Student: The target is a TusA family sulfurtransferase from Alphaproteobacteria.

Target sequence: MTESPSPTLVDARGHRCPAPTLRLRRAMETTPPGGLVTLLADDPMARVDVPHFARQAGFELVETREEGRAIAFTVRRPVPPAAG

Starting binder: SRRIRELRRILREFRRIIRRLRRMLRRARRAEAAGLPPPEDGDELGFTAEEIQAILEDTQSEFRLFVRMLRRAMQ

Predicted starting complex, target first:
Amino acid sequence: MTESPSPTLVDARGHRCPAPTLRLRRAMETTPPGGLVTLLADDPMARVDVPHFARQAGFELVETREEGRAIAFTVRRPVPPAAG
Amino acid sequence: SRRIRELRRILREFRRIIRRLRRMLRRARRAEAAGLPPPEDGDELGFTAEEIQAILEDTQSEFRLFVRMLRRAMQ
């Protein structure tokens, strides 16, 4: 049985861009395929930076949610296609 | 117009971010050349030069997209 992993939380509130995106990148490096990371950021530029980073890195942005003055981005590391 | 003002605001923020990334990259490269761990003070948080360089290149690409959007909006 495959367990659905809980999102890893990266709290980057209080940090200006690009620090939230850099922390997300680092967290995704240790996230297994299919795994989730939720990034909390309160720099308004994260609304622009995080979706762009996810697209460029091939990650899936599965949810964006407002959390008071912060924004929560949930990003998934894709499962590689079945390869030979 | 409102769209042009918003795009100009976003571009100003990108310039600030790129300036920070360049400063972070210089500091990280200096530490690497000295055989020291990446700087951890302030917003630097121990990012390596490689990590900073990758984000800098991505951010510059995104900035250029917004420059093109502004030019189109001003036509």

Tutor: Every structure here is predicted, and every binding outcome is inferred from those structures rather than measured.

Student: The first round mutates binder glutamate 13 to arginine and aspartate 58 to lysine. Is this variant a weaker or stronger partner?

Tutor: Weaker, the prediction suggests. Glu13 originally rests against target Met45, while Asp58 grazes target His52, Phe53 and Gln56. With both charges reversed, the binder cannot be placed reliably, and neither mutation can be blamed alone.

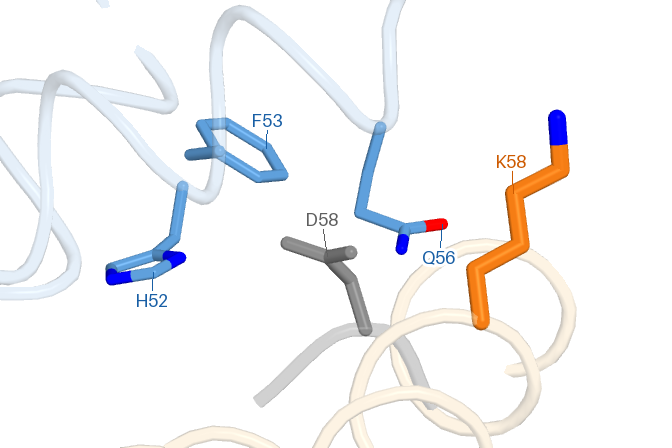
Aspartate 58 to lysine, with the old side chain gray, the new one orange, and target His52, Phe53 and Gln56 blue. The close-ups each come from a single predicted structure, whose polar contacts are dashed; the text follows the consensus of the predictions, so the two can differ.

Student: Does binding rise after glutamate 13 to asparagine and alanine 54 to leucine?

Tutor: No, predicted binding stays flat. Asn13 keeps the contact with target Met45, and Leu54, like alanine, only brushes target Arg25.

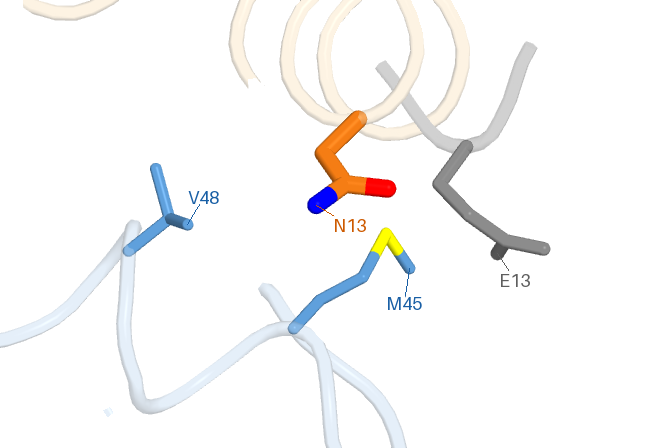
Glutamate 13 to asparagine, beside target Met45 and Val48.

Student: Is binding better after phenylalanine 47 to serine, or not?

Tutor: It's predicted to be worse. From the binder's loop, Phe47 lies against target Leu22, Arg23 and Arg26. The serine variant has no dependable pose, probably because a small polar group cannot cover that surface.

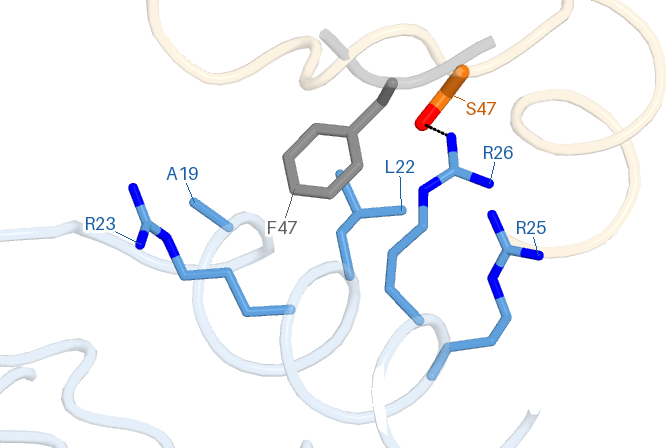
Phenylalanine 47 to serine, near target Leu22, Arg23 and Arg26.

Student: Do glycine 46 to glutamine and isoleucine 55 to phenylalanine make a weaker or stronger partner?

Tutor: Apparently neither, as modelled. Gln46 retains the backbone hydrogen bond to target Arg26. Phe55 keeps isoleucine's contacts with target Leu22, Arg25 and Phe53 and adds Pro18 and Thr21, but some packing disappears elsewhere.

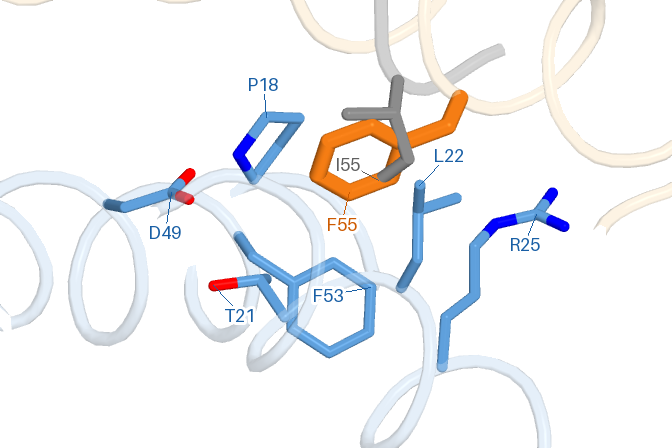
Isoleucine 55 to phenylalanine, among target Pro18, Thr21, Leu22, Arg25 and Phe53.

Student: Does binding rise with isoleucine 17 to asparagine and aspartate 58 to serine?

Tutor: No, computed binding holds level. Ile17, in the binder's first helix, touches target Cys17, Pro18 and Met45; asparagine keeps only the cysteine contact. Ser58 remains peripheral. The contacts don't explain why the lost packing is tolerated.

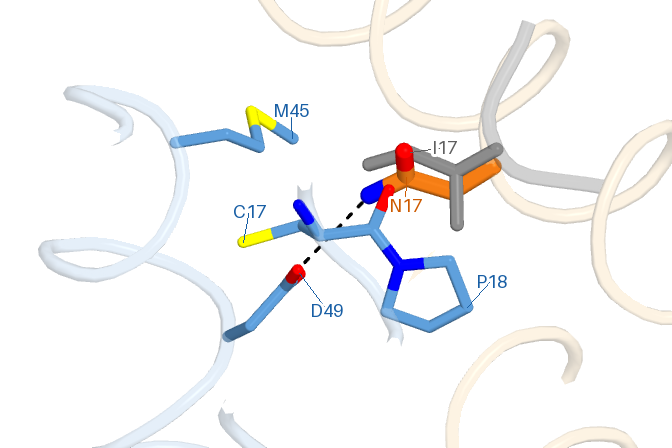
Isoleucine 17 to asparagine, beside target Cys17, Pro18 and Met45.

Student: Is binding better after phenylalanine 14 to leucine and leucine 21 to tyrosine?

Tutor: No, it's modelled as worse. Phe14 originally meets target Met45 and Val48, and Leu21 meets target Pro18. Shrinking one and enlarging the other may spoil the nonpolar fit, though no trustworthy pose shows how.

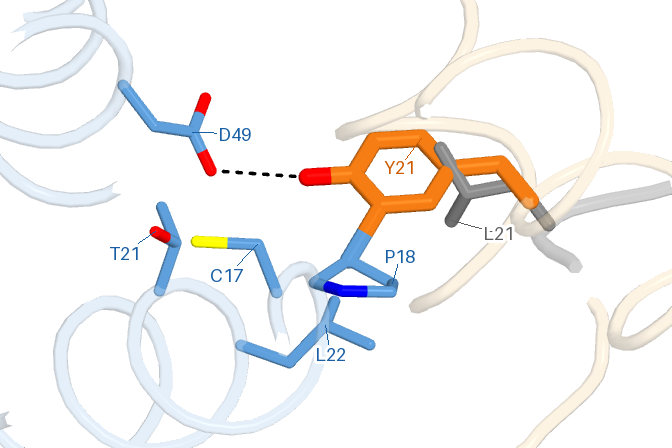
Leucine 21 to tyrosine, near target Pro18, Thr21 and Leu22.

Student: Is the glutamate 62 to phenylalanine variant weaker or stronger?

Tutor: Neither, by the prediction. Glu62, in the binder's second helix, leans on target His52 close to the negative Asp49. Phenylalanine keeps the histidine contact and removes the like charge, while binder Ile17 loses target Met45. Removing that charge seems insufficient.

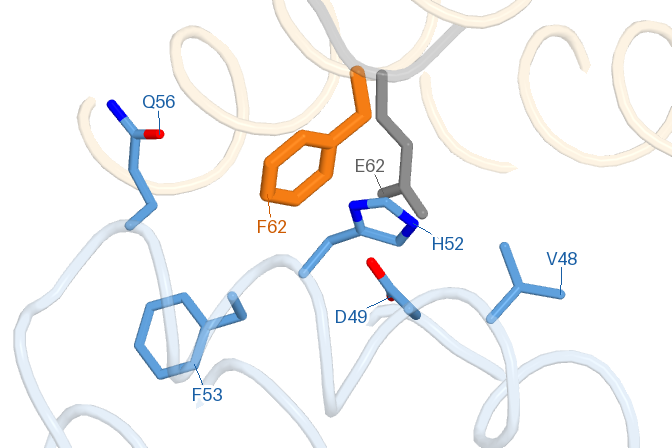
Glutamate 62 to phenylalanine, near target Val48, Asp49 and His52.

Student: Does binding rise after isoleucine 17 to tyrosine and leucine 45 to tryptophan?

Tutor: No, it's expected to fall. Ile17 sits against target Cys17, Pro18 and Met45, and binder Leu45 against target His15 and Arg23. Larger rings might crowd either site, but the variant's placement is too uncertain to tell.

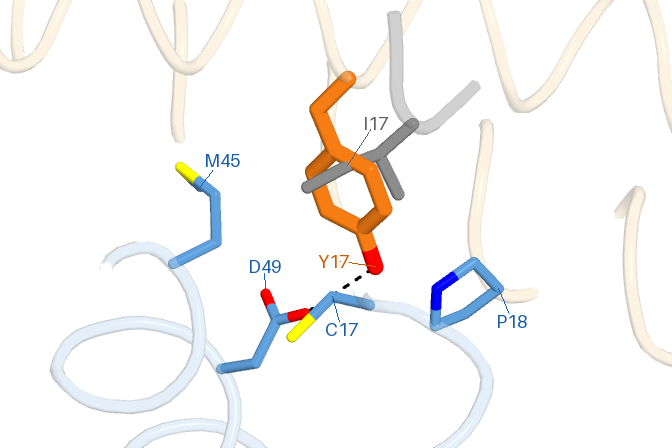
Isoleucine 17 to tyrosine, beside target Cys17, Pro18 and Met45.

Student: Is binding better after glutamate 62 to asparagine, or not?

Tutor: Far better in the prediction, and this becomes the working design. Asn62 still touches target His52, drops the like charge near target Asp49, and hydrogen-bonds to the backbone of target Val48. A short, neutral amide probably suits this partly polar spot better than an acid or a greasy ring.

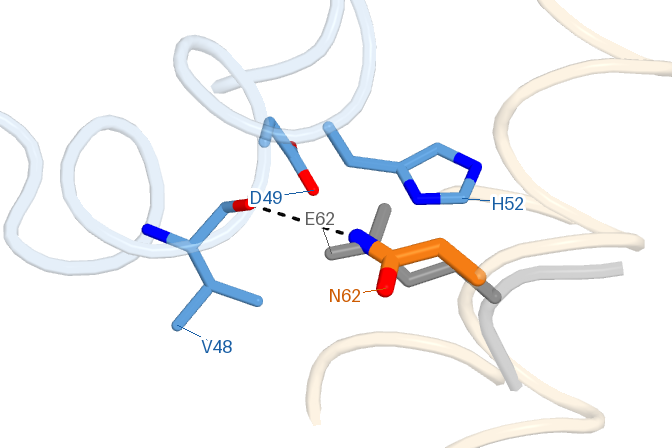
Glutamate 62 to asparagine, with target Val48, Asp49 and His52.

Student: Do binder arginine 16 to lysine and asparagine 62 to leucine make a weaker or stronger partner?

Tutor: Much weaker, as computed. Leu62 touches target Val48 and His52, but its side chain cannot hydrogen-bond. Binder Arg16 lies near the target's own Arg16, whereas lysine makes no lasting contact. Position 62 is the likelier cause.

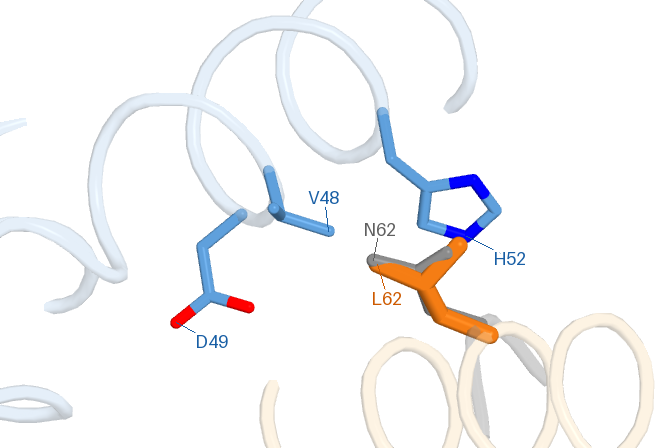
Asparagine 62 to leucine, with target Val48, Asp49 and His52.

Student: Does binding rise after glutamate 50 to arginine and isoleucine 55 to glutamine?

Tutor: No, modelled binding stays flat. Binder position 50 has no stable contact either way. Gln55 keeps much of isoleucine's packing and hydrogen-bonds to target Thr21 and Arg25, but binder Asn62 loses its hydrogen bond. Gains and losses may cancel.

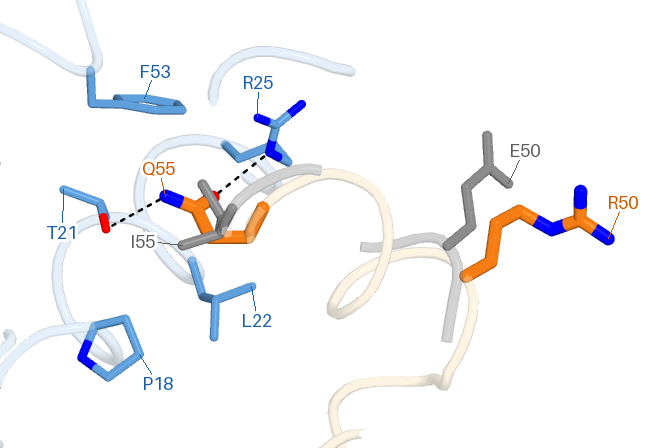
Isoleucine 55 to glutamine and glutamate 50 to arginine, with target Thr21, Leu22, Arg25 and Phe53.

Student: Is binding better with binder arginine 16 to lysine and isoleucine 52 to valine?

Tutor: Not better; the prediction is about unchanged. Lys16 again avoids target Arg16, and Val52 skims target Leu22 as isoleucine does. Lysine being tolerated here points further toward Leu62 in the earlier drop.

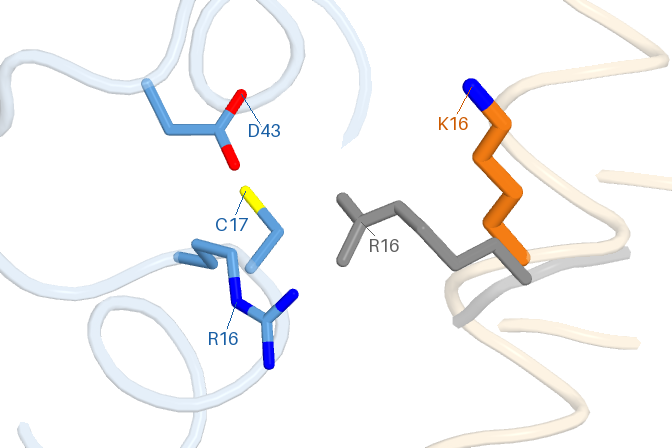
Binder arginine 16 to lysine, with target Arg16, Cys17 and Asp43.

Student: And isoleucine 17 to serine with asparagine 62 to leucine: weaker or stronger?

Tutor: Far weaker, the model suggests. Ser17 keeps target Cys17 but loses Pro18 and Met45, and Leu62 touches only target His52. Either could contribute, though both rounds with Leu62 fall sharply.

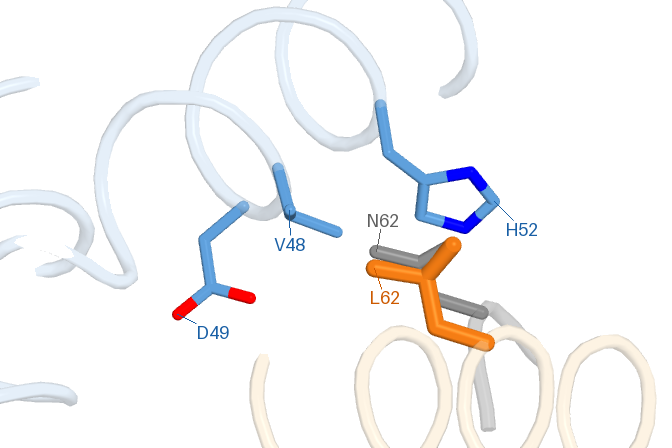
Asparagine 62 to leucine, beside target Val48, Asp49 and His52.

Student: Does binding rise after phenylalanine 47 to isoleucine and aspartate 58 to glutamine?

Tutor: No, predicted binding falls steeply. Ile47 reaches target Leu22 but loses Arg23 and Arg26. Gln58 keeps a backbone hydrogen bond with target His52 and adds contact with target Gln56. Given the serine result at 47, the missing ring is the main suspect: its flat face can lie along arginine side chains.

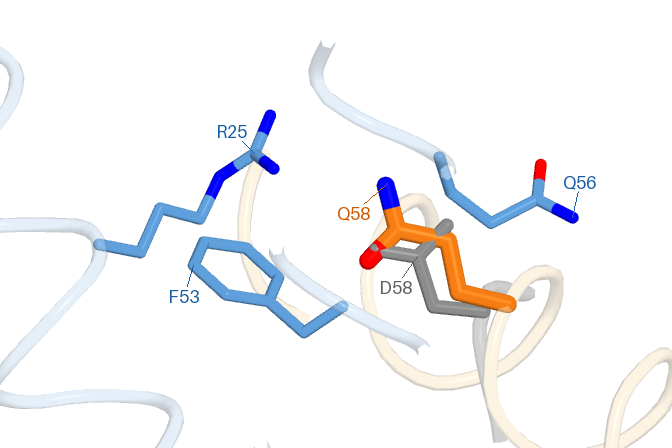
Aspartate 58 to glutamine, near target Arg25, Phe53 and Gln56.

Student: Is binding better after isoleucine 55 to glutamine alone?

Tutor: No, about the same, as modelled. Glutamine trades packing against target Arg25 and Phe53 for hydrogen bonds to Thr21 and Arg25, and binder Asp58 gains a salt bridge to that arginine. Binder Asn62 again loses its hydrogen bond, so that bond may be only part of asparagine's advantage.

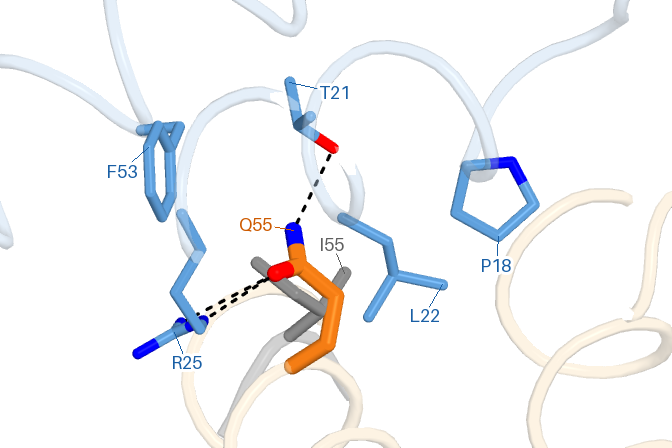
Isoleucine 55 to glutamine, among target Thr21, Leu22, Arg25 and Phe53.

Student: Do glutamate 44 to asparagine and isoleucine 52 to threonine give a weaker or stronger partner?

Tutor: Stronger, by the prediction, and both enter the working design. Glu44 grazes target Ala19, Asn44 has no persistent contact, and position 52 still just brushes target Leu22. The benefit may be indirect: binder Arg20 gains a hydrogen bond to the target's Cys17 backbone, Met24 reaches target Pro18, and binder Asp43 forms a salt bridge with target Arg16.

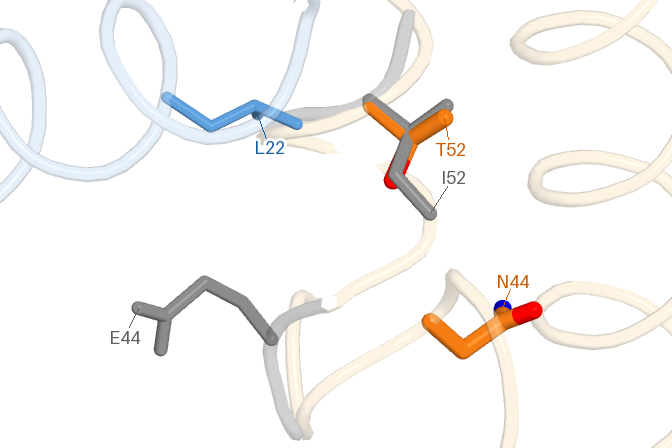
Glutamate 44 to asparagine and isoleucine 52 to threonine, with target Leu22 and the old binder laid onto the new pose.

Student: Does binding rise after threonine 52 to isoleucine and phenylalanine 66 to histidine?

Tutor: Yes, computed binding rises, and both are kept. The restored Ile52 remains marginal at target Leu22. His66 touches target Val48 more lightly than phenylalanine does, while binder Ile10 gains contact there. The contacts don't settle which mutation helps.

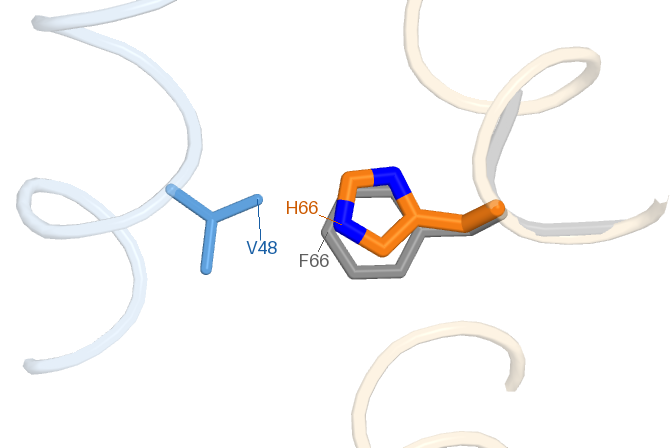
Phenylalanine 66 to histidine, beside target Val48.

Student: Which design comes out best overall?

Tutor: This last one, predicted to bind far better than the start. It carries glutamate 44 to asparagine, glutamate 62 to asparagine and phenylalanine 66 to histidine.

Final binder: SRRIRELRRILREFRRIIRRLRRMLRRARRAEAAGLPPPEDGDNLGFTAEEIQAILEDTQSNFRLHVRMLRRAMQ

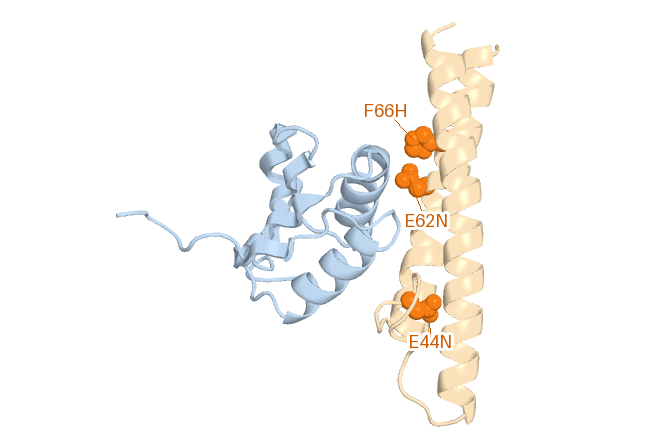
The final complex, with the target pale blue, the binder pale orange, and side chains that differ from the start as orange spheres.

Student: So what does this target want from a binder?

Tutor: The predictions most clearly favor a small, neutral amide at binder position 62, facing target Val48, Asp49 and His52, and an aromatic ring at 47, across target Leu22, Arg23 and Arg26. They favor keeping binder Phe14, Ile17 and Leu21 over the nonpolar patch of target Pro18, Met45 and Val48, though 17 tolerates asparagine. Binder position 55 accepts nonpolar packing or an amide, while acids at 43 and 51 pair with target Arg16 and Arg26.

They argue against glutamate or greasy residues at 62 and against losing the ring at 47. Less certainly, since these mutations come in pairs, they disfavor positive charges at 13 and 58, leucine at 14 with tyrosine at 21, and bulky rings at 17 and 45.